Client: The target is a DUF4258 domain-containing protein from Oceanospirillales: MAIELPKFKAHEVRAEIKRIADSSTHFVEFLDHALDRMEQRGVTTRQVLRVLRDGDQEGNAEWCTDKERGWRCRLSRITAGEKITVIAKLVERKNSTCLVVTTWEG

My starting nanobody, numbered sequentially along the chain, is: EVQLVESGGGVVQPGGSLRLSCAASGFTFSRKKMAWYRQAAGIERELIASILPDDIENYVDSVKGRFTISRDNSENTMYLQMNSLRAEDTGLYYCARIRLYDGPLDYWGQGTLVTVSS

Modelled complex:
Amino acid sequence: MAIELPKFKAHEVRAEIKRIADSSTHFVEFLDHALDRMEQRGVTTRQVLRVLRDGDQEGNAEWCTDKERGWRCRLSRITAGEKITVIAKLVERKNSTCLVVTTWEG
Amino acid sequence: EVQLVESGGGVVQPGGSLRLSCAASGFTFSRKKMAWYRQAAGIERELIASILPDDIENYVDSVKGRFTISRDNSENTMYLQMNSLRAEDTGLYYCARIRLYDGPLDYWGQGTLVTVSS
Repeated sequence: MAIELPKFKAHEVRAEIKRIADSSTHFVEFLDHALDRMEQRGVTTRQVLRVLRDGDQEGNAEWCTDKERGWRCRLSRITAGEKITVIAKLVERKNSTCLVVTTWEG
Repeated sequence: EVQLVESGGGVVQPGGSLRLSCAASGFTFSRKKMAWYRQAAGIERELIASILPDDIENYVDSVKGRFTISRDNSENTMYLQMNSLRAEDTGLYYCARIRLYDGPLDYWGQGTLVTVSS
């Protein structure tokens, strides 16, 4: 029986998301729900990428096995007086990939 | 339904240029990450360039400075301008829309062949 162990430990997740956003942005994927929320709330792709790169982690990363296995992580950053919050999921594929699950202001 | 149709491939000498096109339909083109991949004989498809929402461009090192990805949202068409072509750029070029999350389904065109030979 295969063991479904995560590649990264919870405390390593933030750094890997930053690495992807900094140097491998082609592995940042925006889910349709996130795109819908971005349109509804006036959040741009650049703002989301900045949160992934420079945002603060809120709470602990949580390992999720539903759908695609990965670490769910809540990140936020205040930019130009606006707090932007992003829910990201770090998933393992051929290359580590950061899914943008949803986002909002506040 | 999603359709992707590549065109613009051909035979060109080293140092030459080609412009590939990808006509897209069946989705909101401007919102989606789109990409160009290529496949040389005996090698897996490799990402070469991508364009993110809001037209943020990404390139792999081997094509940076030589290739330019772009899109025209009014025509639902993505482009790849390839300059300073080299023999190692020979391959089948695919446009792709990477679909995620509730399935690994990616959408690919059938490819357009680029041959760089003297």

Consultant: All the structures and binding effects here are computed estimates that experiments would have to confirm.

Client: Would E57P hurt how this binder sticks to the target?

Consultant: No, it's predicted to help. In CDR2, E57 has no steady contact, and proline only grazes target T25. Nearby, binder L52, I56 and N58 gain contacts with target T45, L49 and T25, respectively, although binder E44 and P53 lose some. Proline may stiffen the loop in a useful shape. This mutant becomes the parent sequence.

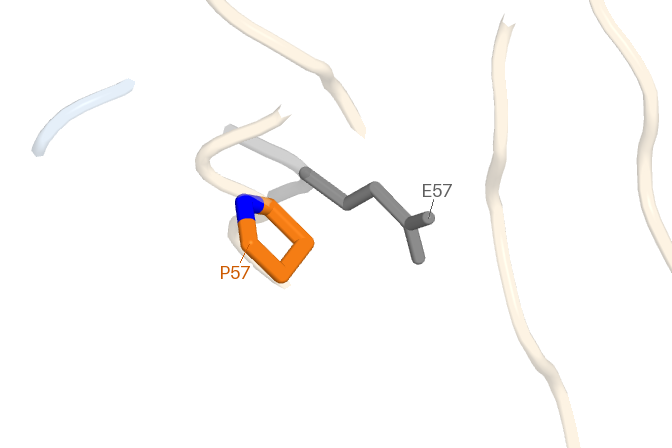
E57P, with the old side chain gray and the new one orange; target residues, otherwise blue, are too distant to appear. In every panel, a dashed line is a polar contact in that particular model; the text goes by what most predictions agree on, which may be fewer bonds.

Client: If you tried I98N with R99H, what would you anticipate?

Consultant: A large predicted decline. In CDR3, both original residues brush target E29, and R99 also brushes target R93. The mutant has no reliable bound structure, and such light contacts don't explain why or single out either substitution.

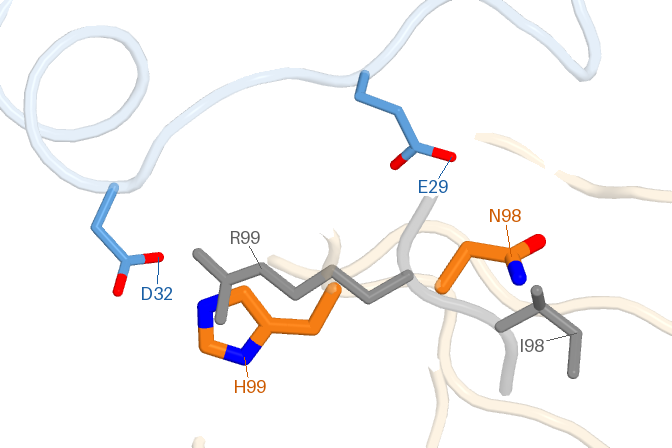
I98N and R99H, with target E29 and D32.

Client: After Y101E, how well does the binder bind?

Consultant: Far less well, by prediction. Y101 in CDR3 rests against target E29, L31 and L99, and its backbone hydrogen-bonds to target R93. The mutant can't be placed with confidence. A negative charge probably suits neither the two leucines nor the acidic E29.

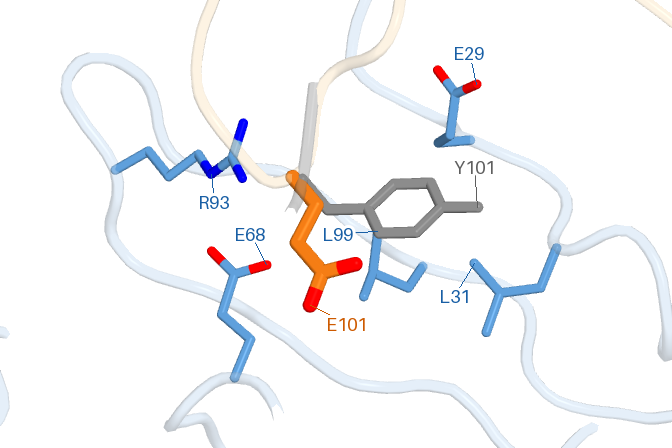
Y101E laid onto the parent's pose, with target E29, L31, E68, R93 and L99.

Client: Would L52F hurt binding?

Consultant: Yes, it's predicted to hurt badly. L52 in CDR2 sits against target T45, and no dependable complex emerges with phenylalanine. Both side chains are hydrophobic, so size and shape may matter here, with the rigid ring fitting poorly.

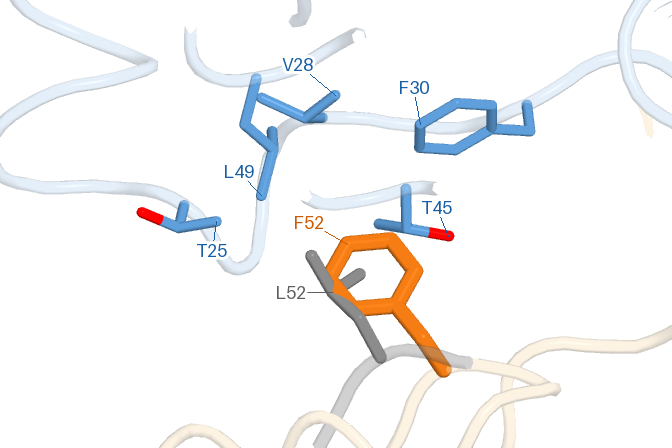
L52F, with target T25, V28, F30, T45 and L49.

Client: What would you anticipate from D102E?

Consultant: A steep decline in predicted binding. D102 in CDR3 lies against target E68 and hydrogen-bonds to it through the binder's backbone. Glutamate keeps the charge and adds just one carbon, yet the mutant's placement is uncertain. The contacts don't account for that.

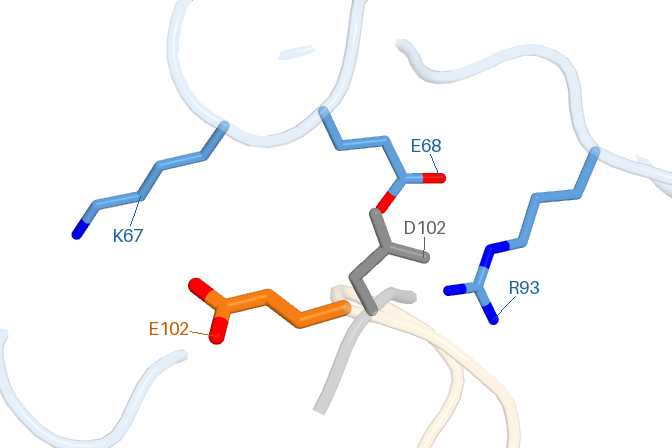
D102E laid onto the parent's pose, with target K67, E68 and R93.

Client: How well does it bind after Y101M?

Consultant: Less well, the predictions say. Methionine keeps the contact with target L31 but loses tyrosine's contacts with E29, L99 and R93. Binder L100 also shifts from target H26 and F27 to L31. A flexible hydrophobic chain seems only a partial replacement for the broad ring.

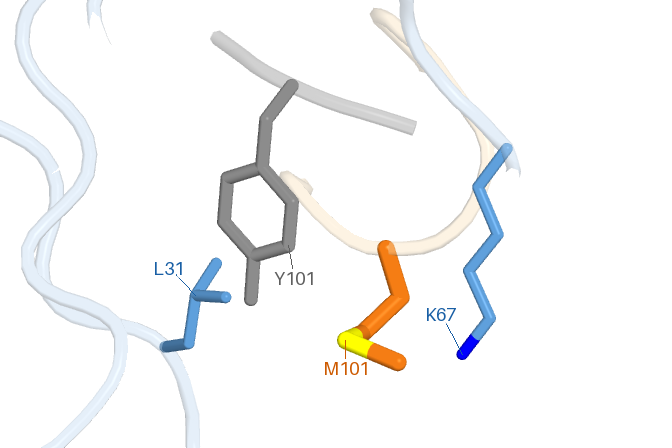
Y101M, with the parent laid onto the new pose, beside target L31 and K67.

Client: Would R31K together with L52V hurt?

Consultant: Yes, severe harm is predicted, with no clear bound arrangement. R31 in CDR1 forms a salt bridge with target D36, hydrogen-bonds to the backbone of D32 and leans on L35. Lysine keeps the charge but lacks arginine's broad hydrogen-bonding tip, while valine may fall short of target T45. Either could be responsible.

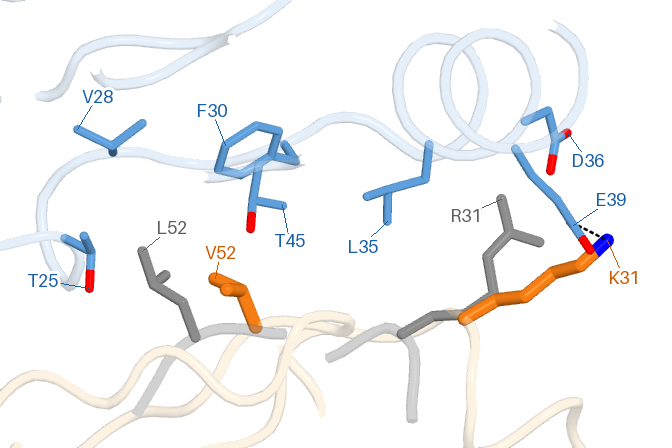
R31K and L52V, with target residues including L35, D36, E39 and T45.

Client: If you tried L100T, what would you expect?

Consultant: I'd expect a large decline. L100 in CDR3 nestles against target H26, F27 and T97, with a backbone hydrogen bond to R93. The mutant gives no trustworthy complex. Threonine is shorter and more polar, so it probably covers those aromatic rings poorly.

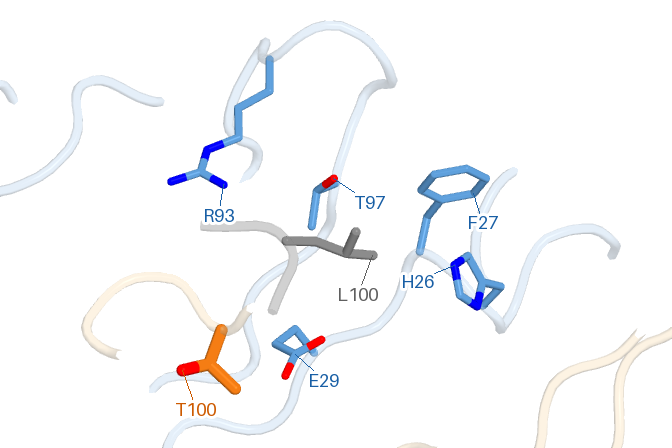
L100T laid onto the parent's pose, with target H26, F27, E29, R93 and T97.

Client: After R31V and L52Q, how does binding look?

Consultant: Much weaker in the predictions, with the binder's position unresolved. Valine can't replace arginine's salt bridge to target D36, and glutamine puts a polar amide where leucine meets target T45. Both are plausible costs, but their shares can't be separated.

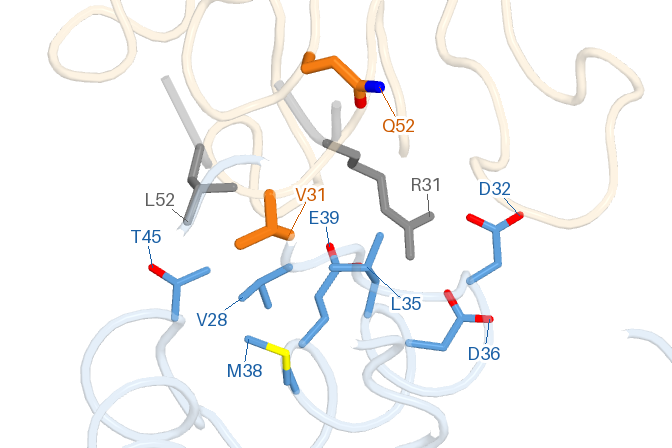
R31V and L52Q, with target residues including D32, L35, D36 and T45.

Client: Would N58H hurt how it sticks?

Consultant: No, it's actually expected to help. N58 in CDR2 hydrogen-bonds to the side chain and backbone of target T25, whereas histidine lies against target S24 and H26. Binder L100 also gains contact with target E29, while binder D102 loses its hydrogen bond to target E68. The ring may fit this target loop better than the amide. N58H joins the parent sequence.

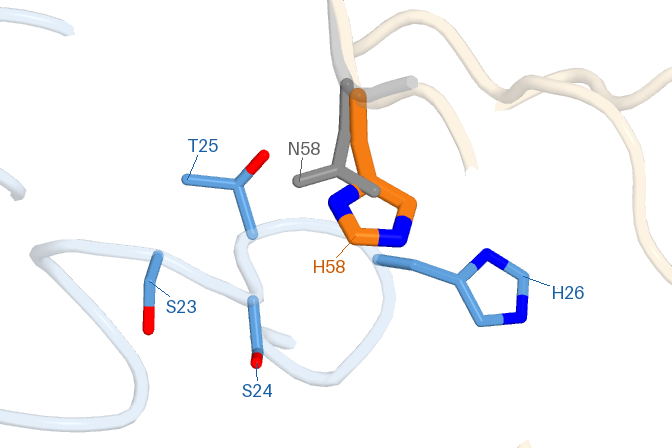
N58H, with target S23, S24, T25 and H26.

Client: What outcome would you anticipate for S50H?

Consultant: A sharp predicted decline. S50 in CDR2 both touches and hydrogen-bonds to target H26. With histidine there is no convincing bound structure, possibly because a ring crowds a space suited to serine's small hydroxyl.

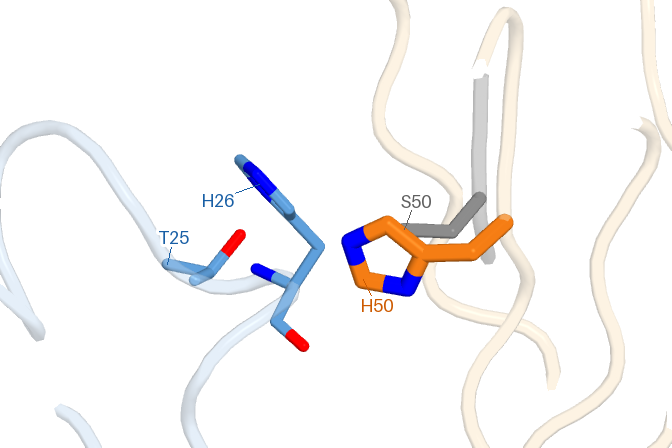
S50H, with target T25 and H26.

Client: After D102E and P104G together, how well does it bind?

Consultant: Better than before, by prediction. In the parent sequence, D102 sits near the like charge of target E68. E102 rests against that residue and restores the backbone hydrogen bond, though binder R31 loses its bond to target D32. Neither proline nor glycine at binder position 104 makes steady contact. Since D102E alone fares badly on an earlier parent, glycine may let CDR3 adjust, but no mutant isolates its effect. Both substitutions carry forward.

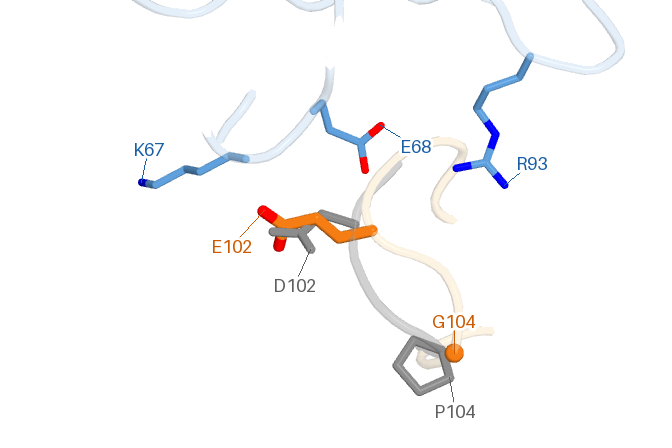
D102E and P104G, with target K67, E68 and R93.

Client: Would H58N hurt?

Consultant: Yes, it's predicted to hurt greatly. H58 now hydrogen-bonds to the backbone of target S23 as well as touching S24 and H26, and restoring asparagine leaves the complex uncertain. Earlier parents tolerate asparagine, so the size of this loss may depend on the accompanying CDR3 substitutions.

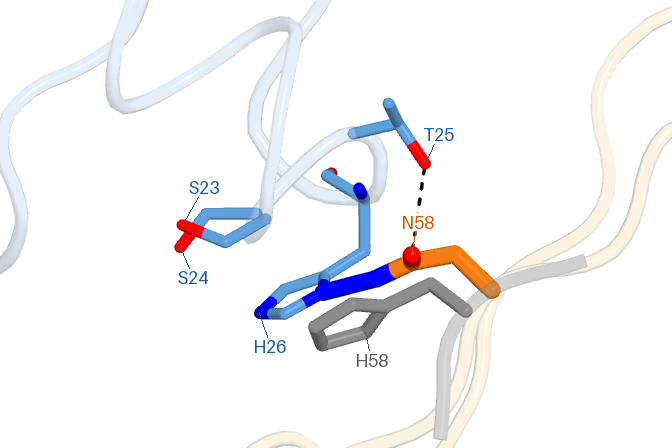
H58N, with target S23, S24, T25 and H26.

Client: If you tried L100Q, what would happen to binding?

Consultant: A large drop is predicted. Leucine covers target H26, F27 and E29, whereas glutamine touches L31 and hydrogen-bonds to the backbone of F30. Binder Y101 also loses contact with target E29 and E68. The new bond apparently can't repay the lost packing, and as with threonine, a polar side chain does poorly.

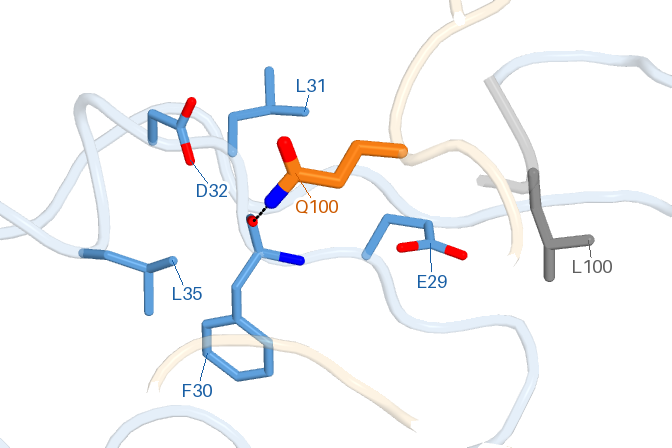
L100Q, with the parent laid onto the new pose, beside target E29, F30, L31, D32 and L35.

Client: How well does it bind after D54G?

Consultant: It's predicted to bind better. D54 in CDR2 touches and hydrogen-bonds to target T45 and R46, while glycine only skims T45. However, binder R31 gains a salt bridge and a hydrogen bond with target D32, and binder L52 reaches target L49. Removing the side chain may let the neighbouring loops settle more favorably. D54G enters the parent sequence.

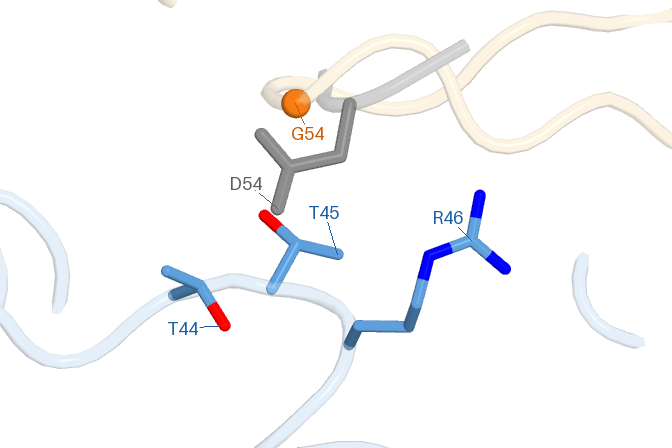
D54G, with target T44, T45 and R46.

Client: Would R31Q hurt its hold on the target?

Consultant: Yes, the predicted loss is large. R31 now forms salt bridges with D32, D36 and E39 along a target helix. Neutral glutamine only brushes target L35 and E39. Binder K32 picks up a salt bridge to target D32, but binder L52 and L100 lose packing. Arginine appears to anchor the binder on this acidic patch.

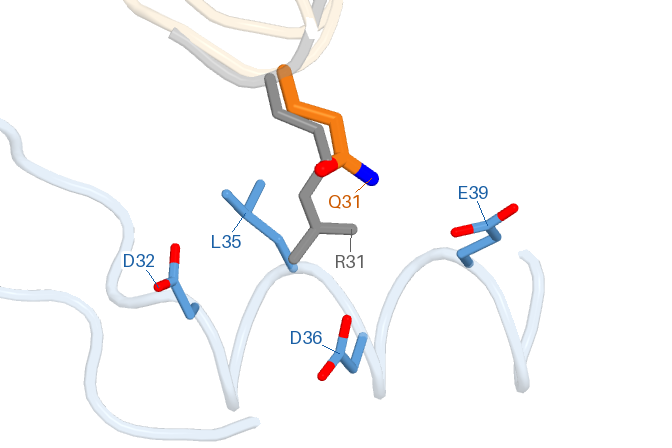
R31Q, with target D32, L35, D36 and E39.

Client: What would you anticipate with E102G?

Consultant: Essentially no change in predicted binding. Glycine keeps the backbone hydrogen bond to target E68. It gives up packing against that residue but also removes a close pairing of negative charges, so the effects may cancel. The parent sequence keeps E102.

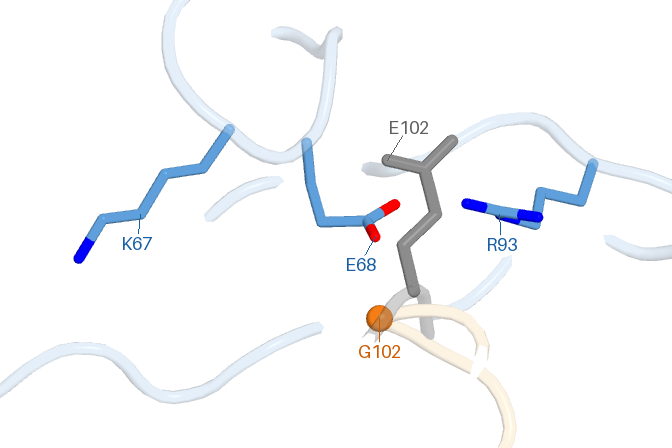
E102G, with target K67, E68 and R93.

Client: After L52G, how well does it bind?

Consultant: Far less well, according to the predictions. Glycine loses leucine's contacts with target T45 and L49, and binder P53 loses its backbone hydrogen bond to T45. A new bond from binder K33 to the backbone of target V28 apparently can't offset the gap.

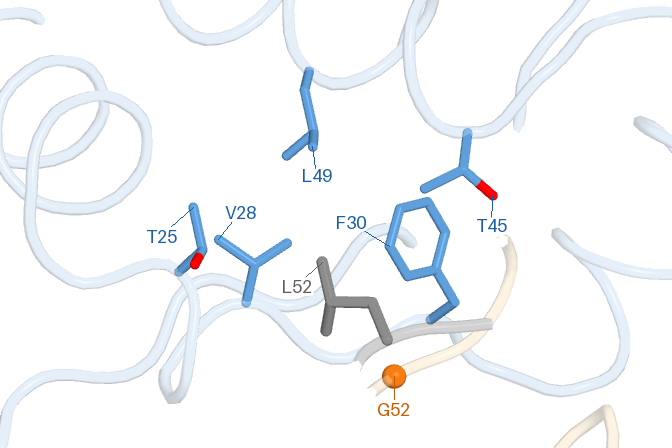
L52G, with target T25, V28, F30, T45 and L49.

Client: Which sequence comes out best overall?

Consultant: The one carrying D54G, E57P, N58H, D102E and P104G. It has a confidently modelled interface and is predicted to bind far better than the start: EVQLVESGGGVVQPGGSLRLSCAASGFTFSRKKMAWYRQAAGIERELIASILPGDIPHYVDSVKGRFTISRDNSENTMYLQMNSLRAEDTGLYYCARIRLYEGGLDYWGQGTLVTVSS

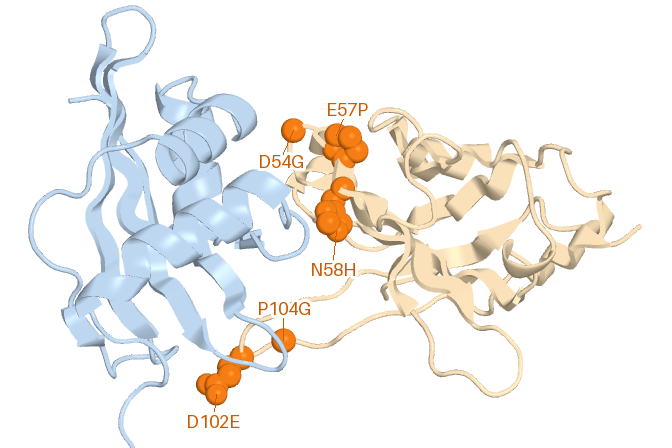
The final complex, with the target pale blue, the binder pale orange and side chains that differ from the start as orange spheres.

Client: So what does this target want from a binder?

Consultant: The predictions favor positive charge facing its acidic residues: binder R31 against target D32, D36 and E39, and binder K33 against target E29. They also favor well-fitted hydrophobic side chains, with binder L52 on target T45 and L49, binder L100 on target H26 and F27, and the ring of binder Y101 across target L31 and L99. Around target H26, they prefer a small serine at binder position 50 and histidine at 58.

Loop shape seems to matter too, since binder P57 and G54 help with little direct contact. G104 is favored together with E102, where the backbone bond seems to count more than the side chain.

The predictions argue against neutralizing binder R31, enlarging S50, making L100 polar, removing the ring of Y101, or replacing L52 with something much bulkier or smaller. They also favor keeping I98 and R99, although that evidence covers only the pair.